Fitting an antibody Fv to a bacterial single-stranded DNA-binding protein

The target is a single-stranded DNA-binding protein from Pseudomonadota, of a family that coats and protects exposed DNA strands.

Target sequence: MDRASFELIGNVGKLEIKPTNSGRQVAIISLATSERWKTEDGEKHERTYWHRVAVFAPAKVALIASMVQQGTRLRLVGQIRPGSWEDERGQTRYTVEFVISGVGEVEILARGKPKADAERAADKANASGSTGSARRTPA

Starting Fv: VH: QVQLQQSGAELSKPGASVKMSCKASGYTFTVNLLHWIKQRPGQGLEWIGYILINTGNTEYNQNFKDKATLTADKSSSTAYMELSSLTSEDSAVYYCARLYRAPLYWGQGTTLTVSS VL: DIQLTQSPSSLAVSAGDNVTMSCKSSQSFFYNGGKFIFIAWYQQKPGQSPKLLIYWTSDRASGVPDRFTGSGSGTDFTLTISRVQVEDLAIYYCHQLDLRMTFGGGTKLEIK

This is the structural model for those sequences.
């Protein structure tokens, strides 16, 4: 059976709850994951990746809205959906979306820090100059 | 601050219906999830159900599916609970509560007295 | 749905004493299909609505004295009140933080 799935374990940066055209709501989660490694000369490195995940199932959206905040540690399982659009110059642009619907999973693994502390930690992680991390704005 | 203002005390007769309200105000997130909780005198807390004010979506405790009806008015951020076919067992304080970032924020309660 | 069992159902102590009350879950989970079991503790004084003390099992709500401590994991959770004050006379409820609410039966604390 065909499958294109993702699993992400990380910490929430930004959370937005937006209406859809059908009158339902979608949760848009910005989730940070990090890689850490050490070079042969003992130098430590860290790289942070930001992932945008869209959650559509009403019960999962309600859970997220009620219990998830910046800094919350989540396990997210869902579907990888490639997409494309045409820019103003007529060029095709490709996207990869992470989507959680009725069959996906949203698991809360830890509360995380209070909002103020989580914001400061996120700001410091984003300001790291030792990583070449690709930061995506949630949208 | 989030505030939940509930409607005033109700005195009803057996067999009647009553509708009480809970208005949410203060800083609002885009999702307003309100719970309703029953407490009979000297008894513990019983969950009735919740409503998402923004969408009207509801979920009920099975014990209350035929007793309570939850509705909402999105424009005024007000949730309503109607209790039908009242009996003396429905005499209680009824709380609305908002679940926000894991804690519940409680209204002041509405006392319902059902007497013959 | 889980069930929460609180014990004891009541206790009476002198001001200045330390007390511990228990909340036990019918399920033992750290990871469970989109939820992780977290307990909140509420204080209800006579004639008042419940007031939040502890959420996320161990985090004290704003304005709650540090003599209130929540702890536990798995199925066993506790609320500890050190140096109990006269104003702590109340019924204490545990509650699972979930969309479908589960409340414990309560522990009544009396101060002599």
């Amino acid at each position: 059976m065909d499958r294109a799935s993702f699993e992400l374990i990380g910490n929430v940066g930004k959370l937005e709850i937006k209406p859809t055209n059908s009158g339902r709501q979608v949760a848009i989660i910005s989730l940070a994951t990090s890689e850490r490694w050490k070079t042969e000369d003992g130098e430590k490195h860290e790289r942070t990746y930001w992932h945008r995940v869209a959650v559509f199932a009403p019960a999962k959206v309600a859970l997220i809205a009620s219990m998830v905040q910046q800094g919350t540690r989540l396990r997210l399982v869902g579907q990888i959906r490639p997409g494309s659009w045409e820019d103003e110059r007529g060029q095709t642009r490709y996207t990869v979306e992470f989507v959680i619907s009725g069959v996906g999973e949203v698991e809360i693994l830890a509360r995380g820090k209070p909002k103020a502390d989580a914001e400061r930690a996120a700001d410091k992680a984003n300001a790291s100059g030792s990583t070449g991390s690709a930061r995506r704005t949630p949208a | 601050q989030v505030q939940l203002q509930q409607s005033g005390a109700e005195l009803s007769k057996p067999g009647a219906s009553v509708k009480m309200s809970c208005k949410a105000s203060g800083y609002t997130f885009t999702v307003n999830l309100l719970h309703w909780i029953k407490q009979r005198p000297g008894q513990g807390l019983e969950w009735i159900g919740y409503i998402l004010i923004n969408t009207g979506n509801t979920e009920y405790n099975q014990n209350f599916k035929d007793k309570a009806t939850l509705t909402a008015d999105k424009s005024s951020s007000t949730a309503y609970m109607e209790l039908s076919s009242l009996t003396s067992e429905d005499s209680a304080v009824y709380y609305c509560a908002r679940l926000y970032r894991a804690p519940l924020y409680w209204g002041q309660g509405t006392t319902l007295t059902v007497s013959s | 749905d889980i069930q929460l069992t609180q014990s004891p159902s009541s206790l009476a102590v002198s001001a200045g004493d330390n007390v511990t009350m228990s909340c036990k879950s019918s399920q033992s989970f750290f990871y469970n299909g989109g939820k992780f079991i977290f307990i909140a503790w509420y204080q209800q004084k006579p004639g008042q609505s419940p007031k939040l003390l502890i959420y996320w099992t161990s985090d004290r709500a704003s304005g709650v004295p540090d003599r209130f401590t929540g702890s536990g994991s798995g199925t066993d959770f506790t609320l500890t009140i050190s140096r109990v004050q006269v104003e702590d006379l109340a019924i204490y409820y545990c509650h699972q933080l979930d969309l479908r609410m589960t409340f414990g039966g309560g522990t009544k604390l009396e101060i002599k």

The site centers on a helix running from Pro58 to Met67, flanked by strands carrying Ile17, Gln25, Ile108 and Leu109, with Arg111 in a nearby loop. Numbering is sequential along each chain, and antibody residues are marked VH or VL. Every structure and binding outcome here is predicted, and none is measured.

Initially, VH lies against Ile17, Gln25 and the helix, while VL covers Ala62, Leu63, Met67, Ile108, Leu109 and Arg111. Each round mutates the best design so far, the incumbent, and is compared with it.

Round 1 combines VH L99I with VL Y31W and Y55D, and predicted binding is weaker. In the incumbent, VH Leu99 rests on target Ser66, VL Tyr31 on Leu109, and framework residue VL Tyr55 lies along Arg111 and hydrogen-bonds to it. The variant has no reliable placement. Aspartate may be too short to replace that tyrosine, though either other mutation could be responsible.

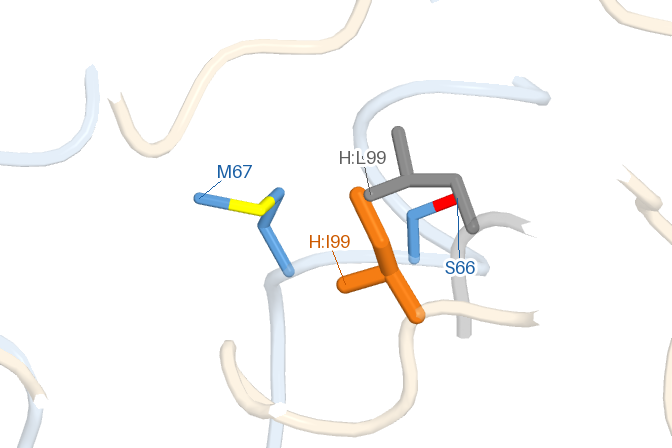
VH L99I near target Ser66 and Met67, with the old side chain gray, the new one orange and target residues blue. Dashes in these pictures mark polar contacts in a single prediction; only those that persist from model to model count as bonds in the text.

Round 2 makes VH L33V and T55D, and the design ranks higher. In CDR-H1, Leu33 only grazes target Ala62 and Ser66, whereas valine settles against Ala62, perhaps because a shorter side chain lets the helix approach. In CDR-H2, position 55 trades a faint contact with Gly23 for one with Arg24, whose positive charge may suit aspartate. Both mutations are kept.

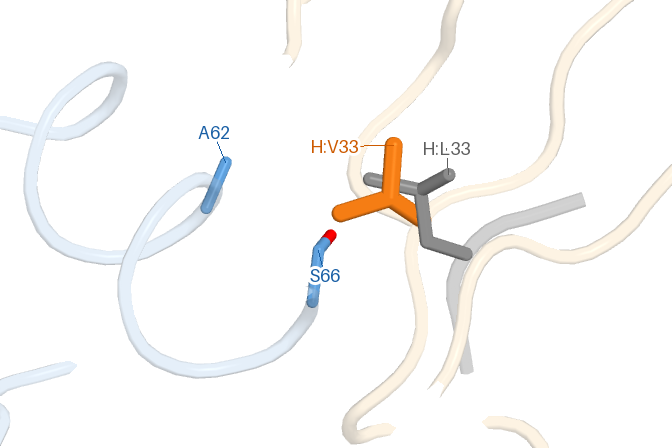
VH L33V beside target Ala62 and Ser66.

With VH L52F and VL Y31H in round 3, computed binding goes up. VH Leu52 by now merely brushes target Pro58, but phenylalanine spreads across Gln25, Val61 and Ala62, and VH Tyr50 also comes to rest on Ala62. VL position 31 has no consistent contact before or after. The ring covering exposed nonpolar surface is the likelier explanation, though it is not tested alone. Both mutations carry forward.

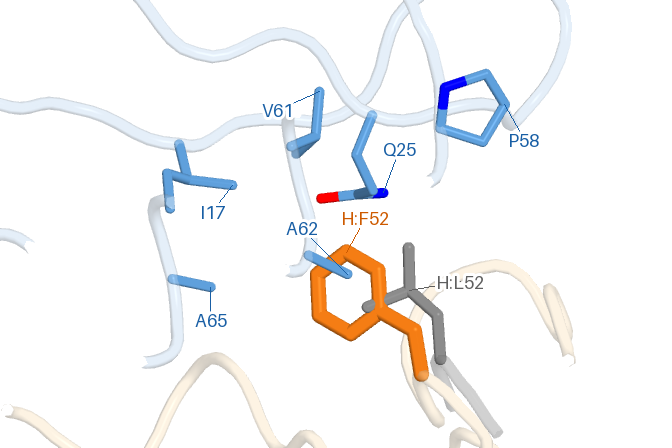
VH L52F among target Ile17, Gln25, Pro58, Val61, Ala62 and Ala65.

Round 4 introduces VH Y100K, VH R101L and VL L99V, and this variant is less likely to bind, by the model. In CDR-H3, Lys100 hydrogen-bonds to the backbone of target Ala65, which tyrosine only skims. Leu101 keeps the backbone bond to Ser66 and extends its packing from Gln69 to Met67 and Val68. However, VH Ala102 loses its own bond to Ser66, and VL Val99 retains Ala62 but no longer reaches Leu63. These losses may outweigh the gains.

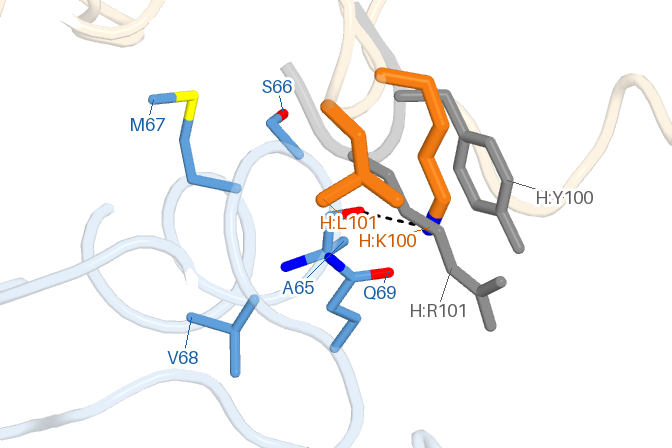
VH R101L and Y100K along target Ala65, Ser66, Met67, Val68 and Gln69.

In round 5, VH E59A, VH Y100F and VL D98Y together are computed to be unfavorable. VH position 59 gives up a marginal contact with target Ala59, and VH Phe100 skims Ala65 and Ser66 as tyrosine does. VL Tyr98 leans on Leu63, which aspartate hardly reaches. The pose shifts, possibly to accommodate that ring, but the contacts do not clearly explain the decline.

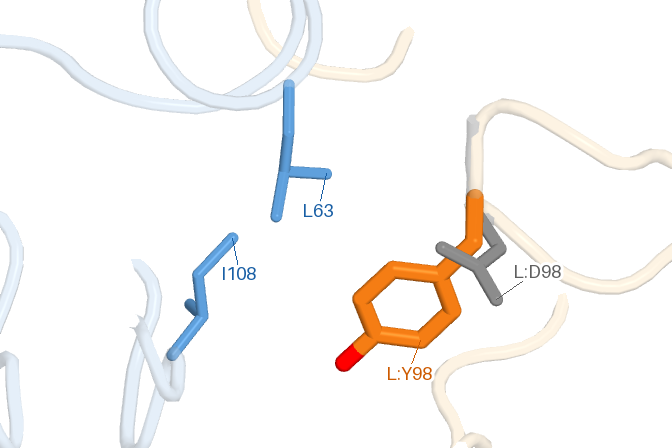
VL D98Y near target Leu63 and Ile108.

Round 6 pairs VH D55I with A102G, and predicted binding is about the same. VH Asp55, now lying against target Gln25, gives way to an isoleucine touching Arg24 and Pro58. Glycine loses the backbone bond that Ala102 makes with Ser66. Either both changes matter little or they cancel, and the incumbent stays.

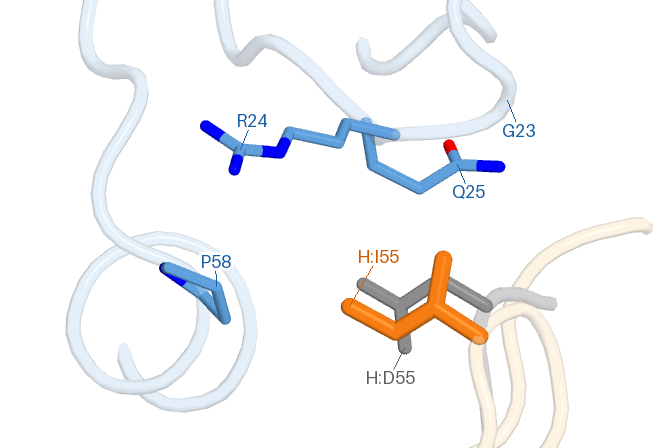
VH D55I beside target Gly23, Arg24, Gln25 and Pro58.

Round 7 tries VH R101S and VL W56S, and computed binding goes down sharply. The incumbent's VH Arg101 bonds to target Ser66 through its backbone and touches Gln69, while VL Trp56 in CDR-L2 spans Met67, Ile108 and Arg111. The variant cannot be placed with confidence. Serine could still make a backbone bond but cannot cover what an indole ring does, so suspicion falls mainly on W56S.

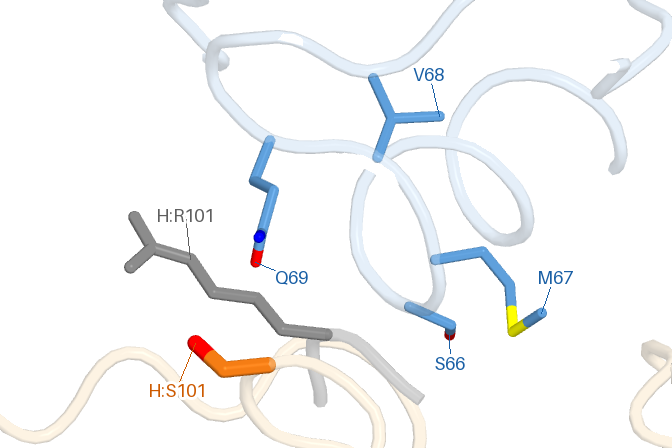
VH R101S, overlaid on the earlier pose, near target Ser66, Met67, Val68 and Gln69.

The round 8 variant, VL W56F with D59Y, ranks far lower. Phenylalanine offers a smaller ring to the same patch, and tyrosine removes the charge with which VL Asp59 forms a salt bridge to target Arg111. No dependable pose emerges, and either loss could account for that.

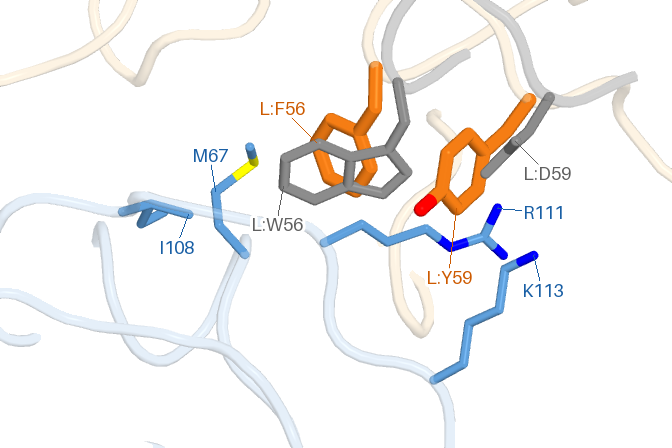
VL W56F and D59Y, overlaid on the earlier pose, near target Met67, Ile108, Arg111 and Lys113.

For round 9 the mutations are VL F36N and D59N, and predicted binding is much weaker. VL Phe36 in CDR-L1 covers target Leu109, a greasy partner poorly suited to asparagine. VL Asn59 keeps roughly the shape of aspartate without the charge that attracts Arg111. Both changes plausibly hurt, and the model finds no convincing arrangement.

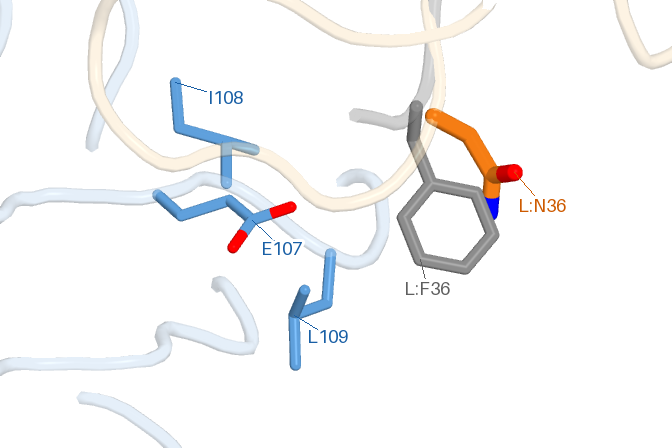
VL F36N, overlaid on the earlier pose, near target Glu107, Ile108 and Leu109.

Round 10 applies VH V33L, VH D55T and VL D59T, leaving a design far less likely to bind, by the model. The VH mutations undo round 2, replacing residues that sit on target Ala62 and Gln25, and threonine cannot form the salt bridge to Arg111. The pose is again uncertain. Loss of VL Asp59 is common to rounds 8 to 10, which suggests its charge matters, although it never changes alone.

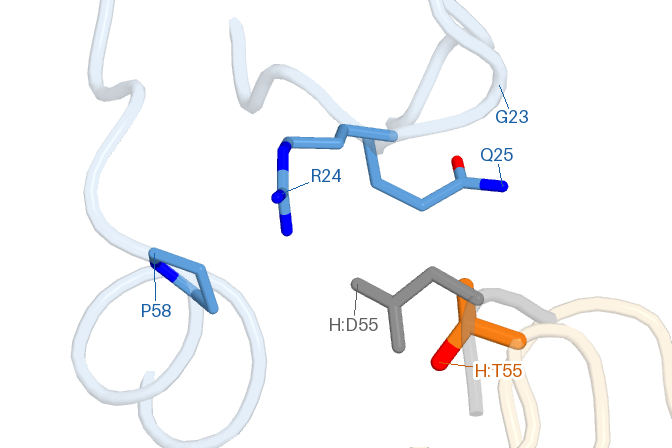
VH D55T beside target Gly23, Arg24, Gln25 and Pro58.

Round 11 brings together VH N57Y, VL H31S and VL F36L, a set computed to be favorable. VH Asn57 touches target Pro58, while tyrosine covers Ala59 as well. Aromatic rings stack well on proline, which may explain the gain. VL Leu36 preserves the nonpolar contact with Leu109, and VL Ser31, like histidine, finds no regular partner. This design becomes the incumbent.

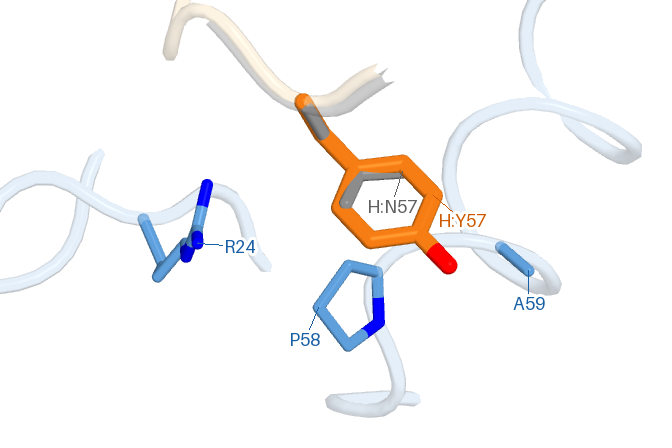
VH N57Y near target Arg24, Pro58 and Ala59.

After VH T30S and N54G in round 12, the ranking is essentially unchanged. VH position 30 now has no lasting target contact with either side chain. VH Asn54 rests on Gln25, whereas glycine only brushes Gly23 and Gln25, so that packing appears to add little. Neither mutation is kept.

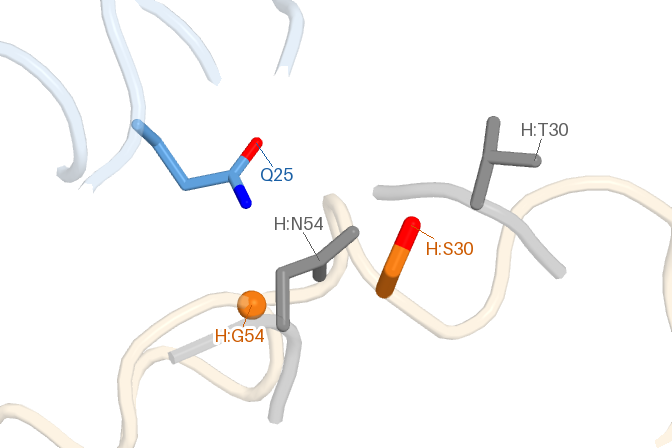
VH N54G and T30S with target Gln25.

Round 13 substitutes VH V33Y, VH Y57D and VL D98F, and the design ranks much lower. Tyrosine may crowd target Ala62 where valine fits, and aspartate removes the ring over Pro58 and Ala59. Phenylalanine adds bulk where VL Asp98 lightly touches Leu63 and Met67. Without a trustworthy pose, these explanations remain guesses.

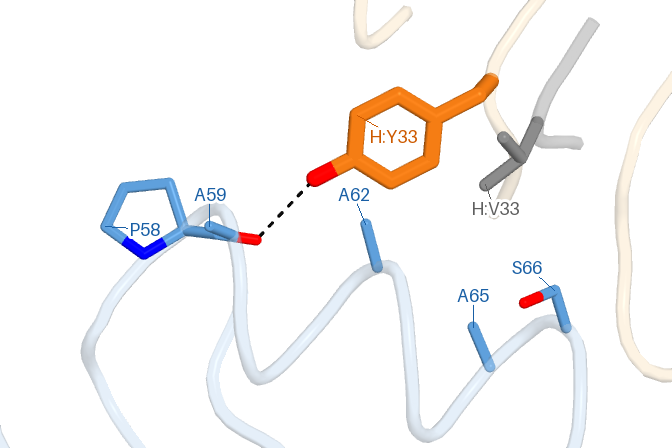
VH V33Y among target Pro58, Ala59, Ala62, Ala65 and Ser66.

Round 14 joins VH N54G to VL G34S, and computed binding holds about level. This time VH Gly54 replaces asparagine's packing on target Gln25 with a backbone hydrogen bond, while VL position 34 grazes Glu107 either way. As in round 12, the asparagine side chain seems dispensable. The incumbent remains.

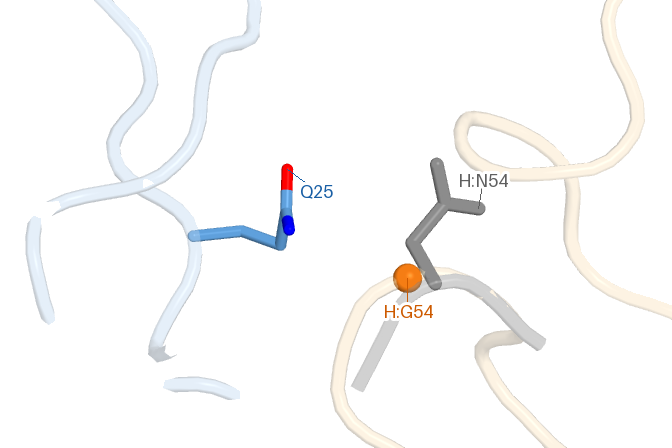
VH N54G beside target Gln25.

With VH V33D, Y50L and N54H in round 15, predicted binding is far weaker. VH Val33 and Tyr50 both press on target Ala62, so the variant puts a charge against a methyl group and removes a neighboring ring. Histidine also adds bulk where VH Asn54 meets Gln25. No credible pose results, with the changes around Ala62 the likelier cause.

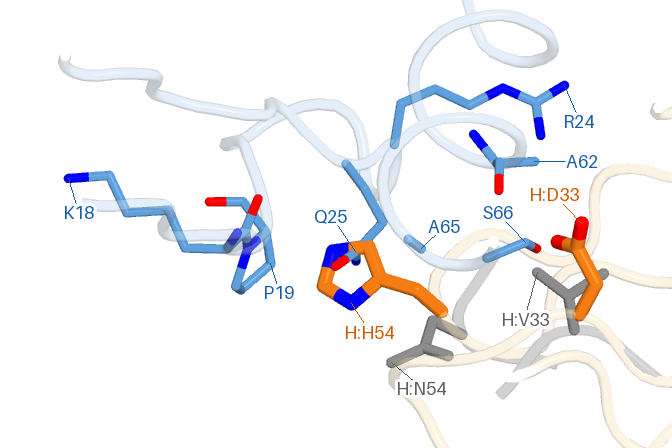
VH N54H and V33D, overlaid on the earlier pose, near target Lys18, Pro19, Arg24, Gln25, Ala62, Ala65 and Ser66.

The best design overall comes from round 11. It differs from the start by VH L33V, L52F, T55D and N57Y and VL Y31S and F36L. It ranks far higher than the starting Fv, and its predicted interface is moderately confident.

Final Fv: VH: QVQLQQSGAELSKPGASVKMSCKASGYTFTVNVLHWIKQRPGQGLEWIGYIFINDGYTEYNQNFKDKATLTADKSSSTAYMELSSLTSEDSAVYYCARLYRAPLYWGQGTTLTVSS VL: DIQLTQSPSSLAVSAGDNVTMSCKSSQSFFSNGGKLIFIAWYQQKPGQSPKLLIYWTSDRASGVPDRFTGSGSGTDFTLTISRVQVEDLAIYYCHQLDLRMTFGGGTKLEIK

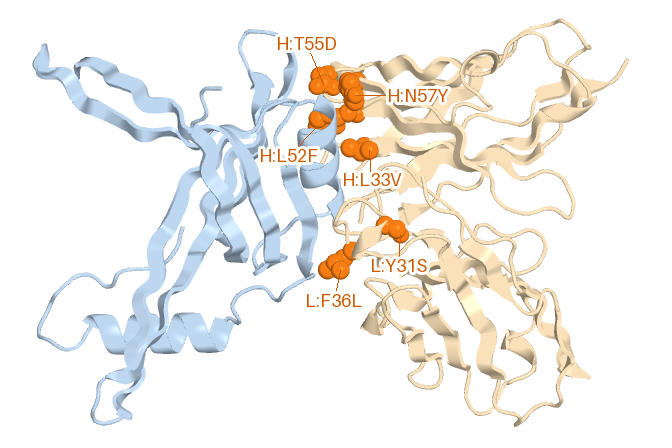
The final complex, with the target pale blue, the Fv pale orange and side chains that differ from the start as orange spheres.

The predictions favor a close nonpolar fit around the target's helix. That means a compact valine at VH 33 against Ala62, aromatic rings at VH 50, 52 and 57 covering Pro58, Ala59, Val61, Ala62 and Ala65, and a leucine at VL 99 long enough to reach Leu63. CDR-H3 meets Ser66 largely through its backbone. Beside the helix, they favor tryptophan at VL 56 across Met67, Ile108 and Arg111, with VL Tyr55 and negatively charged VL Asp59 also holding Arg111, and a hydrophobic residue at VL 36 on Leu109. VH 30, 54 and 55 and VL 31 and 34 appear more tolerant.

The predictions disfavor bulk or charge at VH 33, aromatic rings at VL 98, a smaller residue at VL 56, a polar one at VL 36, and loss of the VL 59 charge. Each of these is tested only alongside other mutations, so its individual effect remains an inference.